The starting design is an 80-residue minibinder against the energy transducer TonB from Variovorax, whose sequence here may cover just one domain.

Target: MAACRDLGTPIFPTLVFPRAAREAHQDGWVILEHDVVDGRMTNIRVVASSPQGMFEESVTTWAPSVYFPLQKDGRGCRRPFVFHNQ

Starting binder: MKTYIIRITTTEDGKFIVEVFRGSNLISISFLDTFDELIEDIRKMFGDEKLLEFIRKQYELHKKFGFTEFGVIYEPDDNN

Folding the sequences together gives this model.
């Protein structure tokens, strides 16, 4: 049992777009790896990102507050988040 | 300041689910048969050709690397 498919539509809290990236019109991306247990993301880590130091904190401080109401479990999930401000 | 999350999922039968969040609110969920329909759905909502070009590029990259979903964190240009 490991698939992260069919977890349903999450409830996303507001994500903070980094001020430095907004002001520089800097695009970027973060790939999270995590599990979902009891509707919450757990064991959250950034496995890749670009540019380094720009977007990671926004995603890692936000991710614990994401909630999947269907409460299906998932393991070894990888989720890309791409940032665009132009 | 308005931050959107656009969650794009490709289903096993090659169709698409687009979920649009503004802040903490889900404001749209669409089920689309083709990528062109996905692009038109997002164009109707935002009217931002730069966003559409960004999404096209991201879709091709994520498809190439085997991701079936990705989230776009988007702040519209504000010319006010």

The binder's fourth strand pairs with the target strand running from Pro80 to His84. Its first two strands meet the target loop around Thr9 and Phe12, while its second helix rests against Val82 and His84. Every structure and binding outcome here is computed rather than measured. Each mutant is built on the incumbent, the best design so far, and compared with it.

## Phe54Tyr and Phe67Leu

The binder's Phe54, in the second helix, touches the target's Asp27, Val82 and His84, and its loop residue Phe67 touches Ile31 and Pro80. With both substitutions, predicted binding strength shrinks sharply. No reliable pose emerges, so either the added hydroxyl or the lost ring could be responsible.

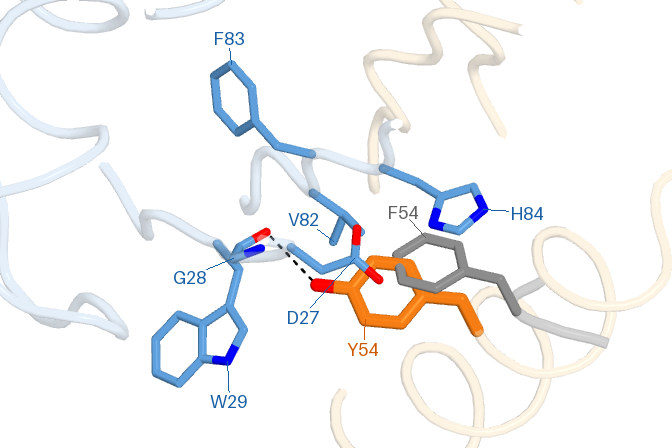
Phe54Tyr near the target's Asp27, Val82 and His84, with the old side chain gray, the new one orange and target residues blue. Throughout, dashed lines are the polar contacts of just the one model drawn; the description keeps to bonds found in a majority of the models.

## Ile73Thr and Tyr74Leu

On the pairing strand, Ile73 nestles against the target's Leu15, Phe81 and Phe83, and Tyr74 against His84. According to the prediction, this mutant binds far worse than the incumbent. It cannot be placed with confidence. Threonine's hydroxyl may suit that greasy patch poorly, though losing the tyrosine could also matter.

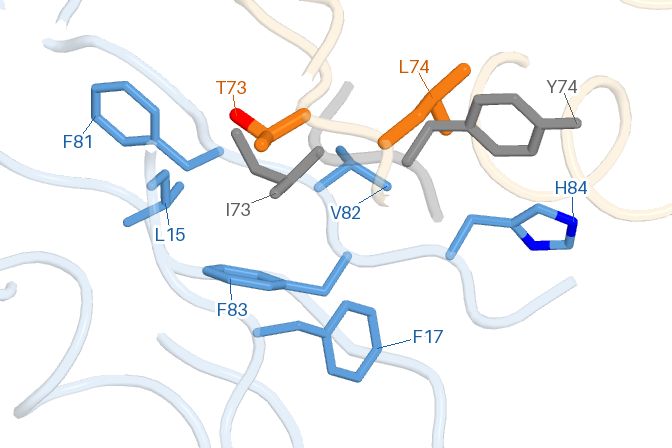
Ile73Thr and Tyr74Leu with the target's Leu15, Phe81, Phe83 and His84.

## Lys50His, Val72Asp and Glu75Arg

Lys50 only brushes the target's His84 and Gln86, and Val72 rests on Val82. Glu75 touches Phe17, hydrogen-bonds to Asn85 and forms a salt bridge with Arg22. The mutant shows much poorer predicted binding, with no dependable pose. A charge beside Val82 and an arginine facing Arg22 are both plausible liabilities.

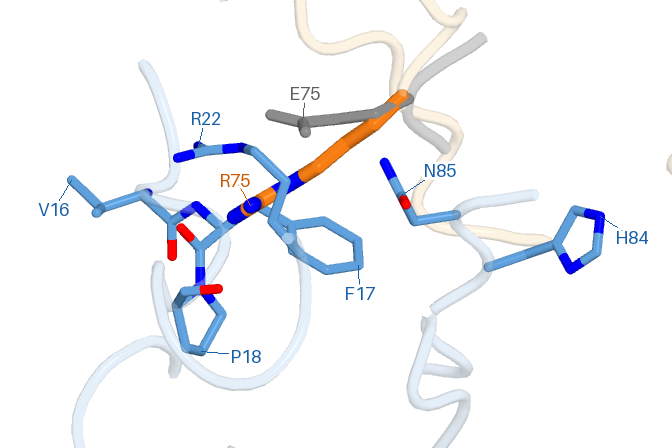
Glu75Arg laid onto the earlier design's pose, near the target's Phe17, Arg22 and Asn85.

## Ile5Leu

Ile5, on the binder's first strand, contacts the target's Phe12 and Trp62. Taken on its own, Ile5Leu appears to disfavor binding in the model. Leucine keeps Phe12 but loses Trp62, and the binder's contacts with Thr9 and Pro10 thin out. The two side chains are the same size, so shape probably matters here.

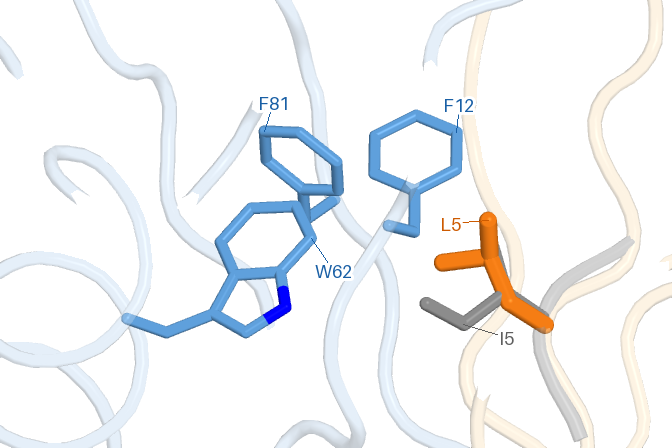
Ile5Leu with the target's Phe12, Trp62 and Phe81.

## Glu75Lys and Asp77Pro

Glu75 is the partner of the target's Arg22, and Asp77, just past the pairing strand, touches Gln86. For this mutant, computed binding strength falls steeply. Lys75 still lies against Phe17 and Arg22, but the salt bridge and the Asn85 hydrogen bond vanish. Pro77 makes no lasting contact. Charge reversal likely contributes.

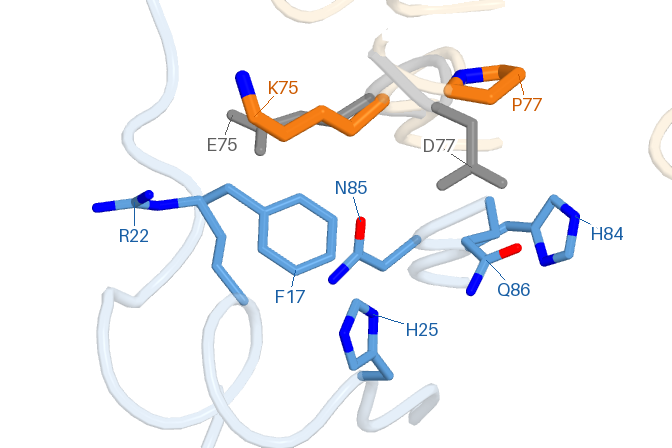
Glu75Lys and Asp77Pro near the target's Arg22, Asn85 and Gln86.

## Phe21Met

Phe21, on the binder's second strand, covers the target's Thr9, Pro10 and Phe12. The prediction has this mutant binding far worse than the incumbent. Methionine holds only Phe12, and the binder also loses contacts with Pro13 and Phe81. A flexible chain seems a poor substitute for a flat ring across this loop.

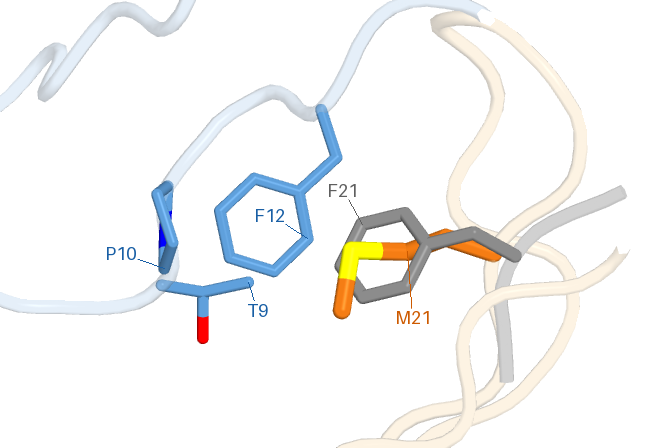
Phe21Met with the target's Thr9, Pro10 and Phe12.

## Glu75Ser and Asp77Thr

Two acids become small, neutral residues: Glu75, facing the target's Arg22 and Asn85, and Asp77, beside Gln86. The mutant shows far poorer modelled binding. Ser75 keeps Phe17 and the backbone bond to His84 but reaches neither Arg22 nor Asn85, and Thr77 merely grazes Gln86. Losing the salt bridge may be costly even without charge reversal.

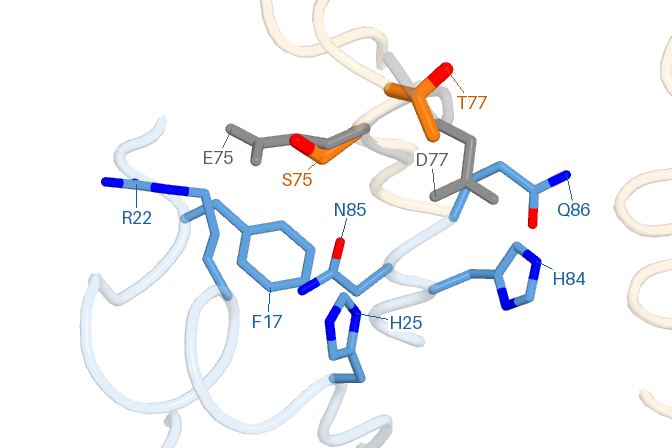
Glu75Ser and Asp77Thr near the target's Phe17, Arg22 and Gln86.

## Glu19Asp, Phe54Ile and Phe67Leu

Glu19, on the second strand, hydrogen-bonds to the target's Thr9. Phe54 spans Asp27, Val82 and His84, and Phe67 covers Ile31 and Pro80. Together, these substitutions appear to disfavor binding in the model. Asp19 keeps its bond, but Ile54 loses Asp27, and Leu67 leaves Ile31 and hardly reaches Pro80. The smaller side chains probably cover too little surface.

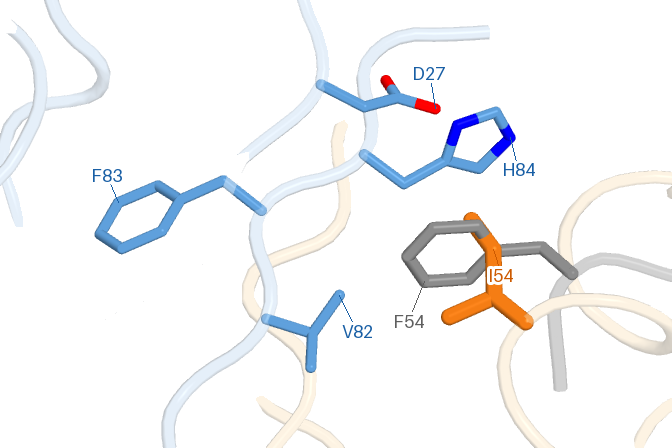
Phe54Ile with the target's Asp27, Val82 and His84.

## Phe21Val

A short, branched side chain replaces the ring lying over the target's Thr9, Pro10 and Phe12. Predicted binding strength drops sharply, and no trustworthy pose is found. Valine generally suits a strand, so the likelier problem is the missing ring, as with methionine.

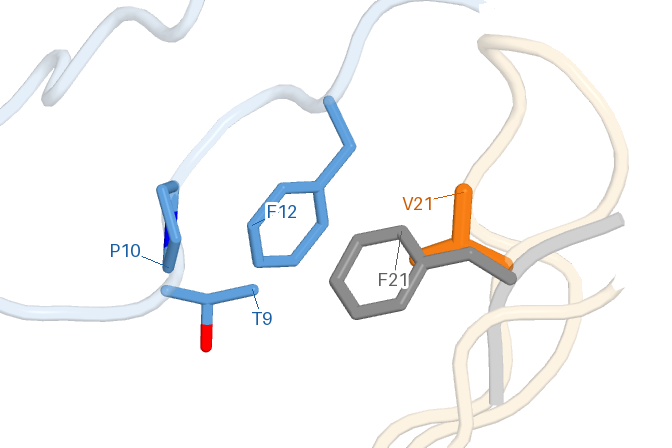
Phe21Val beside the target's Thr9, Pro10 and Phe12.

## Ser24Pro, His62Met and Ile73Val

The binder's loop residue Ser24 touches the target's Pro13, its helical His62 touches Pro80, and Ile73 meets Leu15, Phe81 and Phe83. According to the prediction, this mutant binds better, and it becomes the incumbent.

Pro24 only skims the target, while Met62 and Val73 keep their predecessors' partners. Elsewhere, Phe54 gains Phe83 and Phe70 gains Val82. The binder may sit more snugly against the target strand, but no single substitution can take the credit.

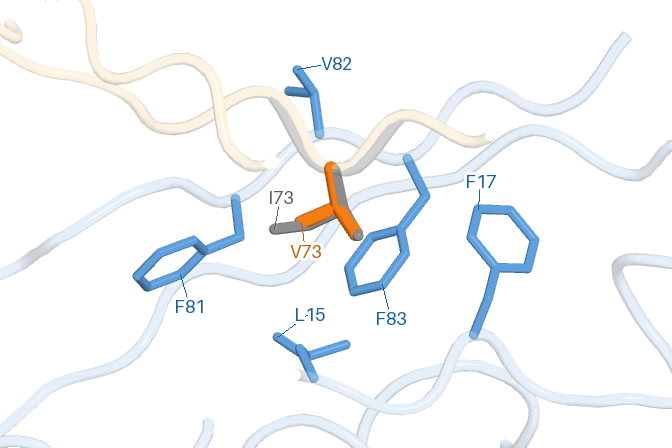
Ile73Val with the target's Leu15, Phe81 and Phe83.

## Phe21Leu and Lys50Arg

Phe21 lies on the target's Thr9–Phe12 loop, while Lys50 has only glancing contact with His84 and Gln86. The mutant shows much poorer predicted binding and no convincing pose. The methionine and valine results make the lost ring the stronger suspect, although Arg50 is not tested alone.

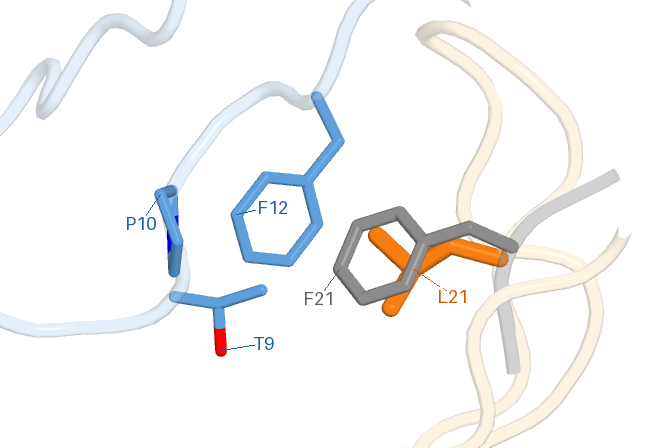
Phe21Leu near the target's Thr9, Pro10 and Phe12.

## Val72Phe and Glu75Leu

Val72 sits against the target's Val82, and Glu75 pairs with Arg22. As a pair, these substitutions appear to disfavor binding strongly in the model. Phe72 gains no new partner. Leu75 touches Phe17, Arg22 and Asn85 but cannot form a salt bridge, and the binder's Glu12 loses its own with Arg5. Nonpolar contact may not compensate for the missing charge pairs.

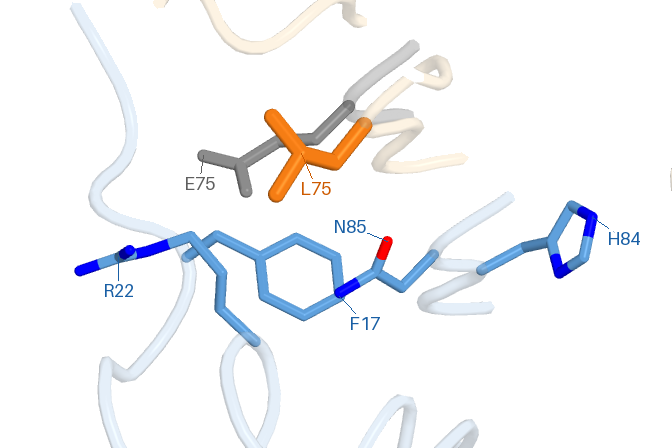
Glu75Leu with the target's Phe17, Arg22 and Asn85.

## Ile5Phe

In the incumbent, Ile5 touches the target's Leu15 as well as Phe12 and Trp62. With phenylalanine there, computed binding strength shrinks greatly, and the pose is uncertain. Alongside the leucine result, this suggests a site that fits isoleucine's particular shape.

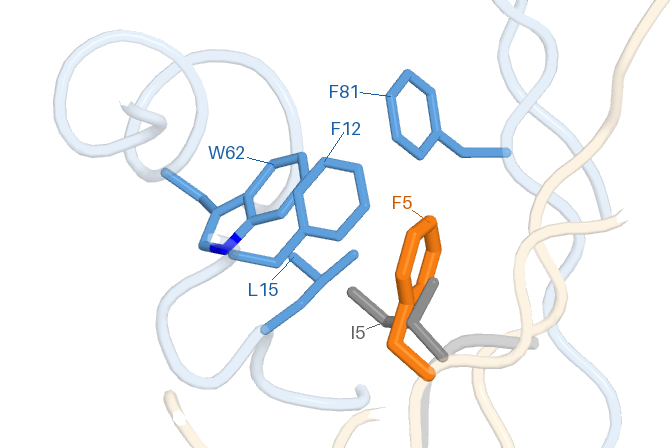
Ile5Phe among the target's Phe12, Leu15 and Trp62.

## Phe70Leu and Gly71Phe

On the pairing strand, Phe70 touches the target's Pro80 and Val82, while Gly71 offers only backbone hydrogen bonds to the same residues. This mutant is predicted to bind better than the incumbent and replaces it.

Leu70 keeps both partners. Phe71 preserves the backbone bonds and reaches the target's Trp62 and Phe81, although Val73 gives up Phe81. Filling the space beside glycine with a ring is a plausible explanation, but the two substitutions arrive together.

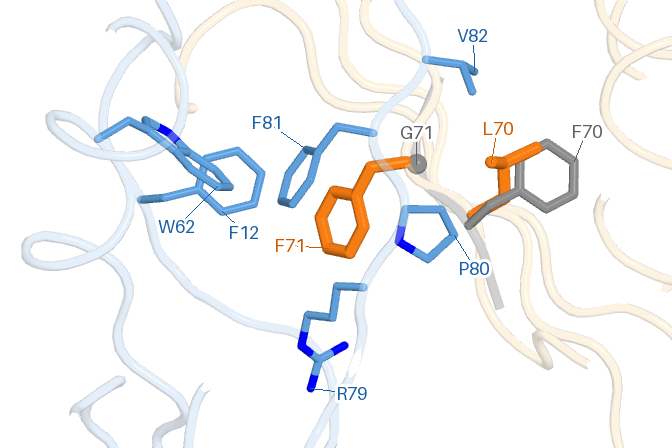
Gly71Phe and Phe70Leu with the target's Trp62, Pro80, Phe81 and Val82.

## Leu70Phe, Phe71Ala and Glu75Asp

Leu70 rests on the target's Pro80 and Val82, Phe71 on Trp62 and Phe81, and Glu75 reaches Arg22 and Asn85. The mutant shows poorer predicted binding. Phe70 has the same partners, while Ala71 loses Trp62. Asp75 retains the salt bridge but loses the bonds to Asn85. Either shortened side chain could explain the decline.

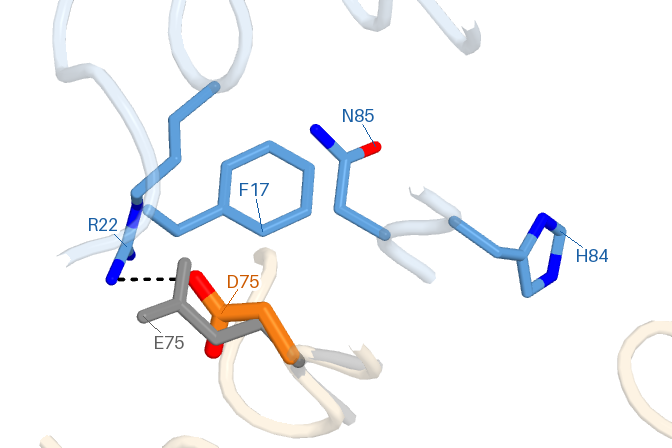
Glu75Asp with the target's Phe17, Arg22 and Asn85.

## Pro76Arg

Pro76, at the end of the pairing strand, scarcely meets the target's Gln86. Taken on its own, Pro76Arg appears to favor binding in the model, and it is kept. Arg76 settles against Gln86, as does Tyr74, and Asp77 gains a backbone hydrogen bond to it. No new salt bridge appears, so the benefit may come from added packing and from freeing the backbone of proline's constraint.

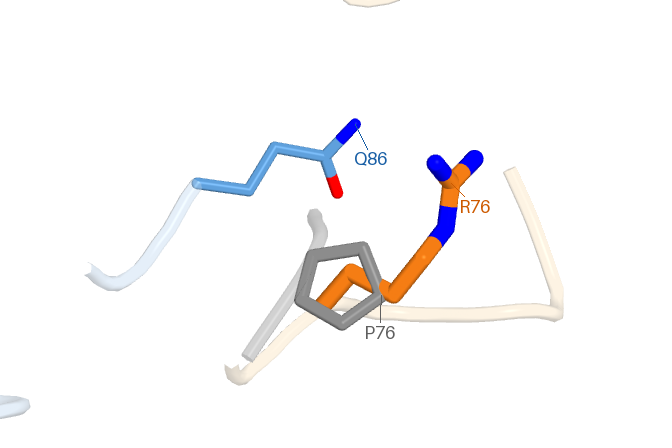
Pro76Arg beside the target's Gln86.

## What the target wants

The best design carries Ser24Pro, His62Met, Phe70Leu, Gly71Phe, Ile73Val and Pro76Arg. It is predicted to bind far better than the start, with a confidently modelled interface.

Final binder: MKTYIIRITTTEDGKFIVEVFRGPNLISISFLDTFDELIEDIRKMFGDEKLLEFIRKQYELMKKFGFTELFVVYERDDNN

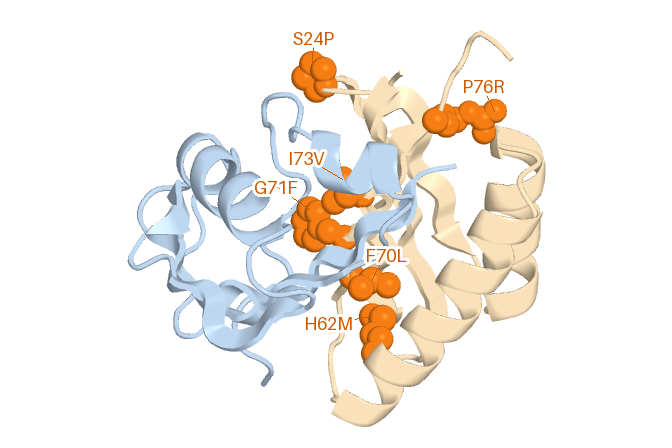
The final complex, with the target pale blue, the binder pale orange and side chains that differ from the start as orange spheres.

The predictions favor a binder strand paired with the target from Pro80 to Gln86, with nonpolar side chains at binder positions 70 to 73. These include a ring at 71 reaching Trp62 and Phe81, and valine at 73 against Leu15 and Phe83. Further along, they favor glutamate at 75 facing Arg22, and arginine over proline at 76.

Around that strand, they favor isoleucine at binder position 5 and phenylalanine at 21, both meeting the target's Phe12. Phenylalanines at 54 and 67 also look worth keeping.

Single substitutions argue against reshaping position 5 or removing the ring at 21. Combined ones argue, less directly, against polar side chains at 72 or 73 and against losing the acid at 75.